The target is a hydrogenase maturation factor.

Target sequence: MEKMYSYKGFEVTVKLLDVRAVSSEFTYGPPVGYVAEARICTAEPRRPIGVPIRLVAEGNRVFGTIDDALAAGFGAAQHAIDDRAAP

Starting antibody Fv, numbered sequentially along each chain: VH: QVQLVQSGAEVKKPGASVKVSCKASGYNFISSAINWVRQATGQGLEWMGWIIIKLRIAGYAQKFQGRVTMTRNTSISTAYMELSSLRSEDTAVYYCARLEGRSLPGYFAYWGQGTTVTVSS VL: QSVLTQPPSVSAAPGQKVTISCSGSSSNIGRFGVSWYQQLPGTAPKLLIYDDNKRPSGIPDRFSGSKSGTSATLGITGLQTGDEADYYCGTLDLRSVSGEVFGGGTKLTVL

Modelled complex:
């Protein structure tokens, strides 16, 4: 699962990594949770301005829903961009 | 003046856990992130992970995934790093550090004084 | 083995100049800004140089940084005995998911 956003002239891509039970061999059911990975690039030319940022919830918890994971990834990227854009 | 003040030295046995605190002052703690870096005796620096304070979101280096937990308490402007299942090779000085934002992960402009953790039988 | 390679030690007399190299690859130094840190004995690291060649406020101009291709260099002129420390380069790496990668460090001895 991957979603792209624009923020303050940057392109943000948030990838979700499925987390499954250690012994699970099934691919049909939903995962236990998600880890978010955010990438920030310039738009033209497209260049990374940092490395991928892999994120979990506080206390080493995975995100329980796709929407929570996407919001975390985008929020972390916005924090990074806002910090860079500050005077 | 930005300050990061860490908790005192710890001596632990293998298999135990340690929780190091980092109290911040002199800046807007909530709008920042705290990074953790360790240094074994006579060794180089090793980034462990970070926590984005406002968002309650953490990222960990793969080496420590599953053993490290980063948390914070905004009412006392304090970040925490807990490392579990300690081994002798976890003997190190543990630093909290704050990025100064020109890119993320940025530059570690501010460092705590360090917390020595010794893991011995 | 560090992703970034530094000489283990360098030395020079007071008043002289030294350089400390940091060798990486196109996935790190060749793509991202380089930081340099000074660690005096028994103290936390201190940022000397960021974004290849920029100094934070309070760092004297006898500390300088440069980059050519996949190698970065810290230059220190007018060496003082108080410069005796460990020096680390750091940068980002495309192959690392999060965080900064550091060089193995260089011990500077002022003789």
């Amino acid at each position: 699962m991957e979603k792209m956003y624009s923020y303050k002239g940057f392109e943000v891509t948030v990838k979700l990594l499925d987390v499954r039970a250690v012994s699970s061999e099934f691919t049909y059911g939903p995962p236990v949770g998600y880890v978010a990975e955010a990438r920030i690039c310039t738009a033209e030319p497209r260049r990374p301005i940092g490395v991928p940022i892999r994120l979990v919830a506080e206390g080493n918890r995975v995100f329980g829903t796709i929407d929570d994971a996407l919001a975390a990834g985008f929020g972390a990227a916005q924090h990074a961009i806002d910090d860079r854009a500050a005077p | 003046q930005v300050q990061l003040v860490q908790s005192g030295a710890e001596v632990k046995k293998p298999g135990a856990s340690v929780k190091v605190s980092c109290k911040a002052s002199g800046y807007n703690f909530i709008s920042s992130a705290i990074n953790w870096v360790r240094q074994a005796t006579g060794q180089g620096l090793e980034w462990m992970g970070w926590i984005i304070i406002k968002l309650r979101i953490a990222g960990y280096a793969q080496k420590f995934q599953g053993r490290v937990t980063m948390t914070r308490n905004t009412s006392i402007s304090t970040a925490y790093m807990e490392l579990s299942s300690l081994r002798s090779e976890d003997t190190a000085v543990y630093y909290c550090a704050r990025l100064e934002g020109r890119s993320l992960p940025g530059y570690f402009a501010y460092w705590g004084q360090g917390t020595t953790v010794t893991v011995s039988s | 083995q560090s992703v970034l390679t530094q000489p283990p030690s360098v030395s020079a007399a007071p008043g002289q100049k030294v350089t400390i190299s940091c060798s990486g690859s196109s996935s790190n130094i060749g793509r991202f800004g380089v930081s340099w840190y000074q660690q005096l004995p028994g103290t936390a690291p201190k940022l000397l140089i960021y974004d290849d060649n920029k100094r934070p406020s309070g760092i004297p101009d006898r500390f300088s940084g440069s980059k050519s291709g996949t190698s970065a260099t810290l230059g220190i002129t007018g060496l003082q005995t108080g410069d005796e420390a460990d020096y680390y380069c750091g940068t980002l790496d495309l192959r690392s998911v999060s965080g900064e990668v550091f060089g193995g460090g260089t011990k500077l001895t002022v003789l």

All structures and binding effects described here are predicted by computation, and none is measured in a laboratory.

## Variant 1: heavy-chain Ile57

Each variant is compared with the reference, the best design so far, which at first is the starting antibody. What does heavy-chain I57L, in CDR-H2, do?

Prediction: The substitution is predicted to be tolerated, with binding about the same. Leucine rests against target Leu55, Phe63 and Ala72 just as isoleucine does, so this hydrophobic patch seems to accept either shape. Elsewhere, light-chain Ser98 gains hydrogen bonding to the backbone of target Pro52, without evident benefit. The reference is unchanged.

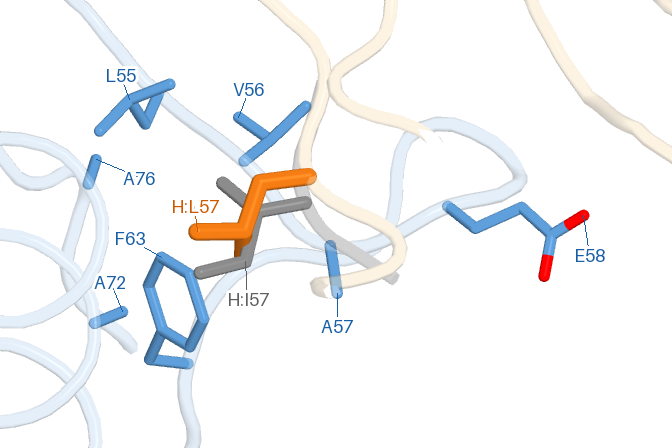
Heavy-chain I57L near target Leu55, Phe63 and Ala72, with the old side chain gray, the new one orange and target residues blue. Throughout, dashed lines are the polar contacts of just the one model drawn; the text counts only contacts that most of the models share.

## Variant 2: heavy-chain Ile57

How does the smaller side chain of heavy-chain I57V fare?

Prediction: It is predicted to boost binding. Valine keeps the contacts with target Leu55 and Phe63 but no longer reaches Ala72, and a shorter side chain may let the loop settle more comfortably. Light-chain Ser98 gains a backbone hydrogen bond with target Pro52, but it does so with leucine too, so that bond alone cannot explain the gain. I57V joins the reference.

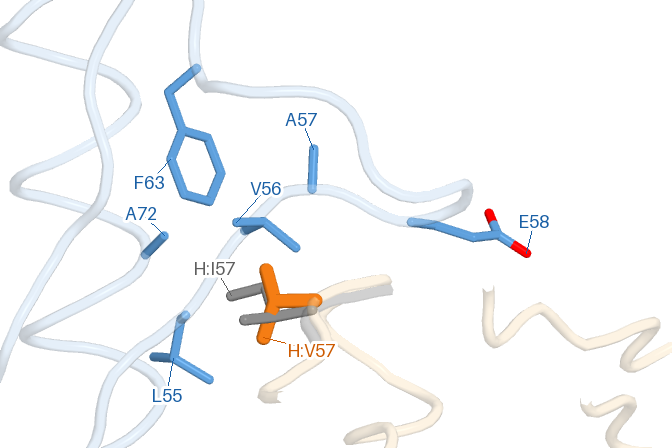
Heavy-chain I57V with target Leu55, Phe63 and Ala72.

## Variant 3: light-chain Leu92

What follows from light-chain L92M, in CDR-L3?

Prediction: This substitution is predicted to diminish binding and is not kept. Leucine and methionine both lie against target Val51, so the contacts do not explain the difference. Perhaps the more flexible methionine costs more to hold in place.

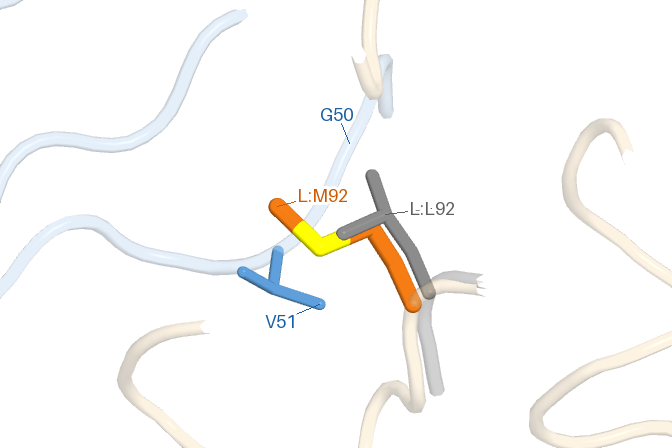
Light-chain L92M beside target Gly50 and Val51.

## Variant 4: light-chain Gly33

Light-chain G33D adds a negative charge to CDR-L1. What is its effect?

Prediction: It is predicted to be damaging, so glycine stays. Neither residue touches the target consistently, and a new contact between heavy-chain Arg102 and target Arg84 offers no explanation for the loss. Aspartate may crowd or reshape the antibody's own loop.

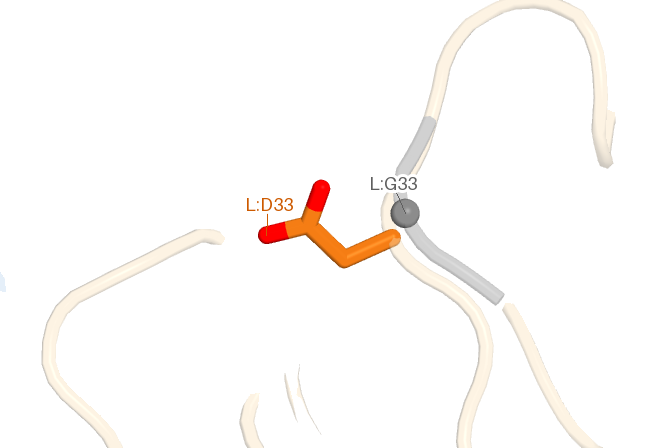
Light-chain G33D, with no target residue close enough to draw.

## Variant 5: position 31 in both chains

How does heavy-chain S31I + light-chain R31V fare, placing hydrophobic residues in CDR-H1 and CDR-L1?

Prediction: The pair is predicted to diminish binding and is set aside. Heavy-chain Ile31 only grazes target His79, as serine does, while light-chain Val31 loses the arginine's faint contact with target Pro48. Neither new side chain appears to find a surface to bury against, though their effects cannot be separated.

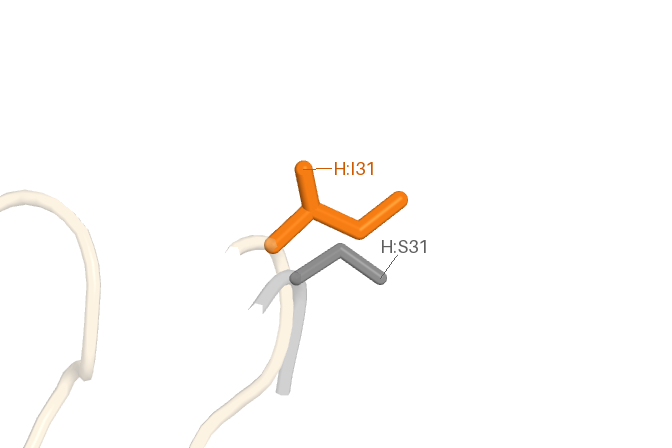
Heavy-chain S31I, with no target residue near enough to show.

## Variant 6: light-chain Leu92

What happens when light-chain L92G removes this CDR-L3 side chain?

Prediction: Binding is predicted to diminish, and leucine is retained. Glycine gives up the packing against target Val51, and light-chain Ser98 loses its hydrogen bond to the backbone of target Arg54. Heavy-chain Arg102 gains contact with target Arg84, apparently without compensating. Leucine may both cover Val51 and steady its own loop.

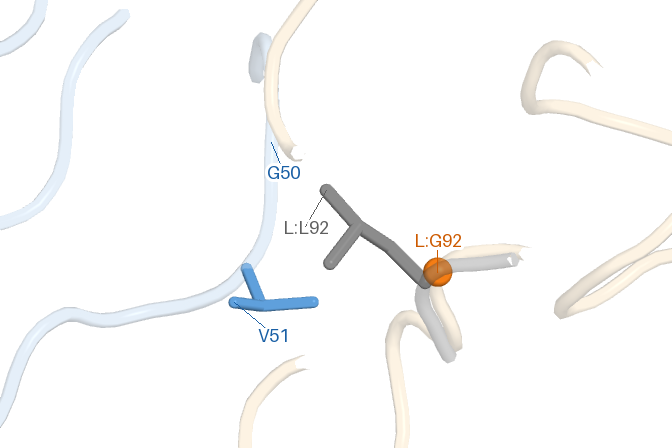
Light-chain L92G near target Gly50 and Val51.

## Variant 7: light-chain Phe32

Light-chain F32S trades an aromatic ring in CDR-L1 for a small polar group. What is the result?

Prediction: The substitution is predicted to be severely damaging. Phenylalanine lies against target Gly50, whose lack of a side chain lets a flat ring approach the backbone. With serine, the complex cannot be modelled reliably, so losing that packing is only a likely cause. The reference stands.

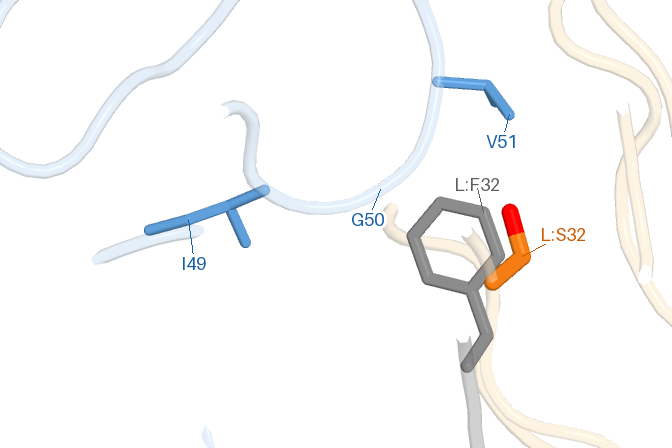
Light-chain F32S with target Ile49, Gly50 and Val51.

## Variant 8: heavy-chain Gly59

How does CDR-H2 respond to heavy-chain G59N?

Prediction: Binding is predicted to diminish sharply, so glycine stays. Glycine only brushes target Arg54 and Leu55, whereas asparagine presses against target Ile53 and Arg54. Heavy-chain Trp50 and Arg56 also gain packing, with target Leu55 and Glu58 respectively. However, light-chain Ser98 loses its hydrogen bonds to the backbone of target Pro52 and Arg54. The added bulk may shift this target segment away from CDR-L3, at a cost that the extra contacts do not repay.

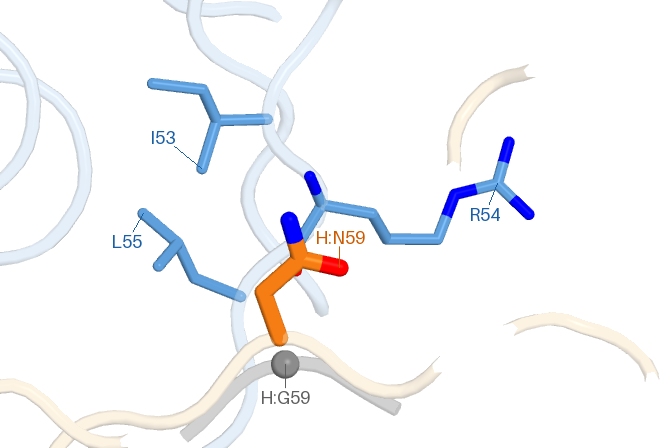
Heavy-chain G59N beside target Ile53, Arg54 and Leu55.

## Variant 9: light-chain Leu92

What does an aromatic ring do in CDR-L3, as light-chain L92F?

Prediction: It is predicted to be highly damaging and is not adopted. The variant has no dependable placement on the target, leaving the fate of the contact with target Val51 unknown. Since methionine and glycine also do worse, the site seems to prefer leucine's particular size and branching.

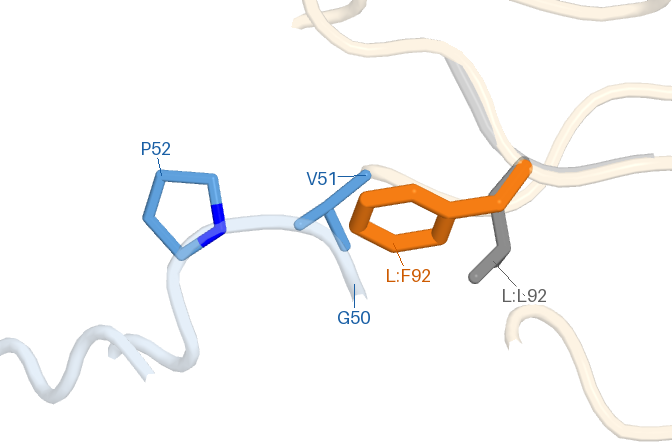
Light-chain L92F, laid onto the earlier design's pose, with target Gly50, Val51 and Pro52.

## Variant 10: heavy-chain Arg102

Heavy-chain R102N takes a positive charge out of CDR-H3. How does binding respond?

Prediction: The substitution is predicted to be tolerated, with little change. In the reference, arginine only skims target Asp83 and Arg84, and asparagine makes similarly faint contact with target Ala86 and Pro87. Neither side chain seems to contribute much here, and arginine remains.

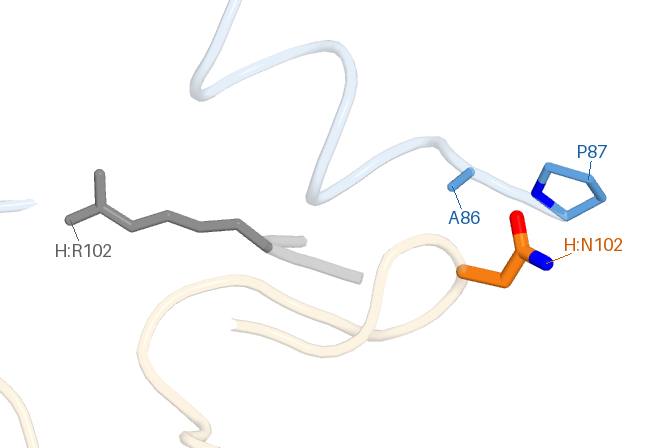
Heavy-chain R102N near target Ala86 and Pro87, with the old binder laid onto the new pose.

## Variant 11: light-chain Phe32

What comes of exchanging one ring for another in CDR-L1, with light-chain F32H?

Prediction: Histidine is predicted to diminish binding greatly, and phenylalanine stays. As with serine, the modelled complex is too uncertain to interpret. Both replacements are smaller and more polar, suggesting that the surface at target Gly50 prefers a broad, nonpolar face.

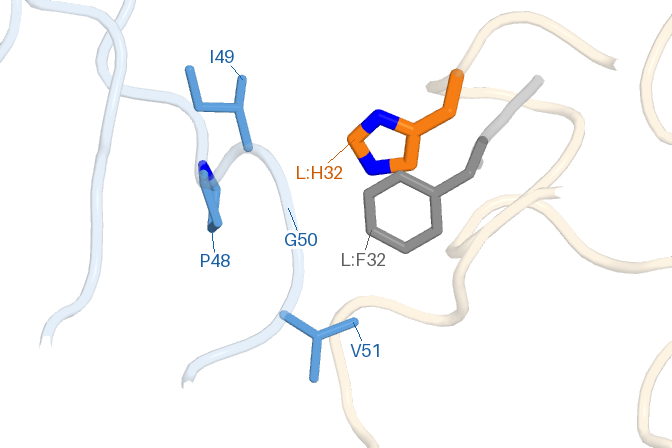
Light-chain F32H with target Pro48, Ile49, Gly50 and Val51.

## Variant 12: heavy-chain Ser103

How does heavy-chain S103E, in CDR-H3, fare?

Prediction: It is predicted to be damaging and is dropped. Serine lightly touches target Asp83 and Arg84, while glutamate makes no lasting target contact. Its negative charge may be repelled by Asp83, or its longer side chain may not fit.

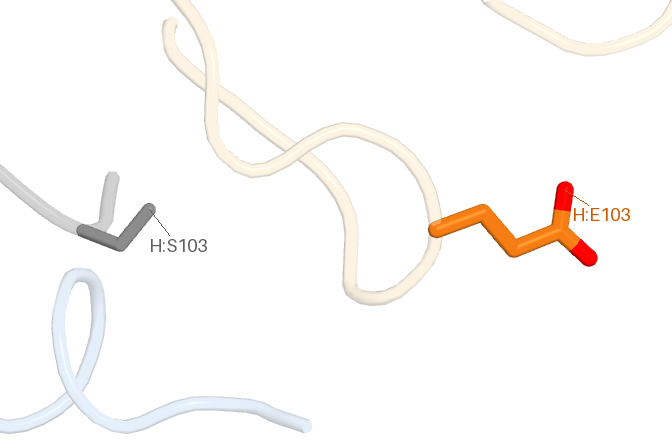
Heavy-chain S103E, with the old binder laid onto the new pose and no target residue close enough to draw.

## Variant 13: heavy-chain Pro105

What is the effect of heavy-chain P105W, further along CDR-H3?

Prediction: Tryptophan is predicted to boost binding. Proline has no consistent contact, whereas the large indole ring reaches target Ile49, Gly50, Val51 and Ile53. Covering this nonpolar stretch probably outweighs the packing lost between heavy-chain Leu104 and target Ile49. P105W is carried forward.

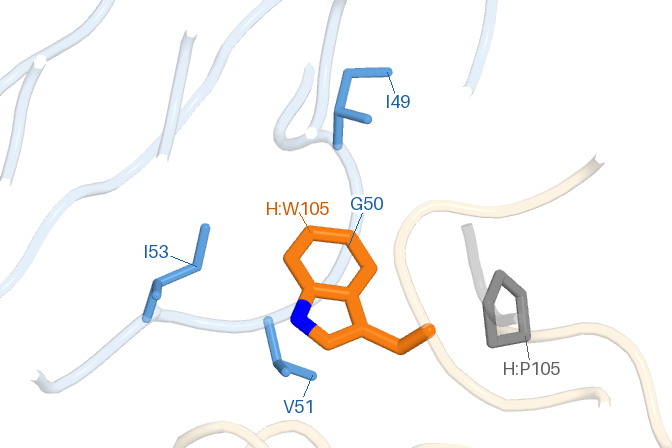
Heavy-chain P105W with target Ile49, Gly50, Val51 and Ile53, the old binder laid onto the new pose.

## Variant 14: heavy-chain Ser103

With that tryptophan in the reference, what does heavy-chain S103G do?

Prediction: The substitution is predicted to be advantageous and is kept. Serine's glancing contact with Asp83, on the target helix, becomes a hydrogen bond from the glycine backbone. Having no side chain may let CDR-H3 approach more closely, which would also fit the poor result with glutamate.

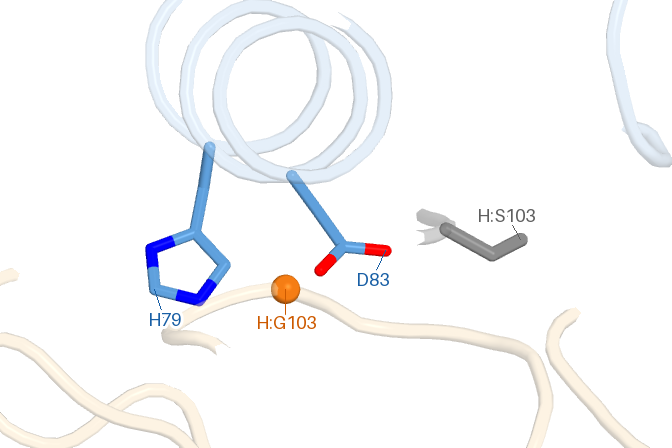
Heavy-chain S103G near target His79 and Asp83, the old binder laid onto the new pose.

## Variant 15: light-chain Leu94 and Ser98

What happens with light-chain L94S+S98N, both in CDR-L3?

Prediction: Together they are predicted to boost binding, and both enter the reference. Light-chain Asn98 preserves serine's hydrogen bonds to the backbone of target Pro52 and Arg54, and adds packing against Arg54. Light-chain Ser94 grazes target Val51 and Pro52 as leucine does, but no longer Gly50. Elsewhere, heavy-chain Trp50 loses its packing against target Leu55. The asparagine contact is a plausible source of the gain, but neither substitution is tested alone.

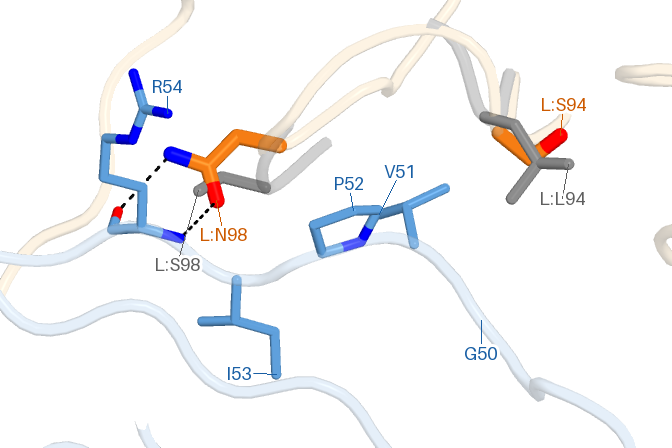
Light-chain L94S+S98N along target Gly50 through Arg54.

## The resulting design

The best design combines heavy-chain I57V+S103G+P105W with light-chain L94S+S98N. It is predicted to bind far better than the starting antibody, and its interface is modelled with confidence.

Final sequence: VH: QVQLVQSGAEVKKPGASVKVSCKASGYNFISSAINWVRQATGQGLEWMGWIIIKLRVAGYAQKFQGRVTMTRNTSISTAYMELSSLRSEDTAVYYCARLEGRGLWGYFAYWGQGTTVTVSS VL: QSVLTQPPSVSAAPGQKVTISCSGSSSNIGRFGVSWYQQLPGTAPKLLIYDDNKRPSGIPDRFSGSKSGTSATLGITGLQTGDEADYYCGTLDSRSVNGEVFGGGTKLTVL

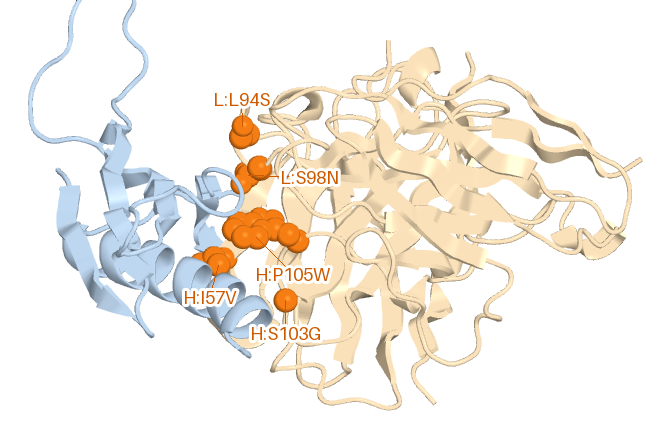
The final complex, with the target pale blue, the binder pale orange and side chains that differ from the start as orange spheres.

## What this target wants from a binder

The predictions favor nonpolar cover over target Gly50, Val51 and Ile53. Light-chain Phe32 and heavy-chain Trp105 supply broad rings, and light-chain Leu92 a medium, branched side chain. Heavy-chain Trp50 and Leu104 also meet target Ile53, though neither is varied.

Along the target strand, the models favor backbone hydrogen bonds: light-chain Asn98 with target Pro52 and Arg54, heavy-chain Ala58 with target Val56, and heavy-chain Arg56 with target Glu58, a pair that also forms a salt bridge. Heavy-chain framework residues Tyr60 and Thr69 through Arg72 extend this surface. Heavy-chain position 57 does best with compact, hydrophobic valine against target Leu55 and Phe63, and heavy-chain Gly59 appears to leave needed room.

At the target helix, hydrophobic heavy-chain Ile52, Leu55 and Leu104 provide packing, and glycine is favored at heavy-chain position 103, beside target Asp83. Heavy-chain Arg102 forms a salt bridge with target Asp82 in the final model, although replacing it is tolerated in an earlier reference.

The predictions argue against smaller polar residues at light-chain position 32, departures from leucine at light-chain position 92, and added bulk at heavy-chain position 59. They also disfavor acidic residues at light-chain position 33 or heavy-chain position 103, and the paired hydrophobic substitutions at position 31 of both chains.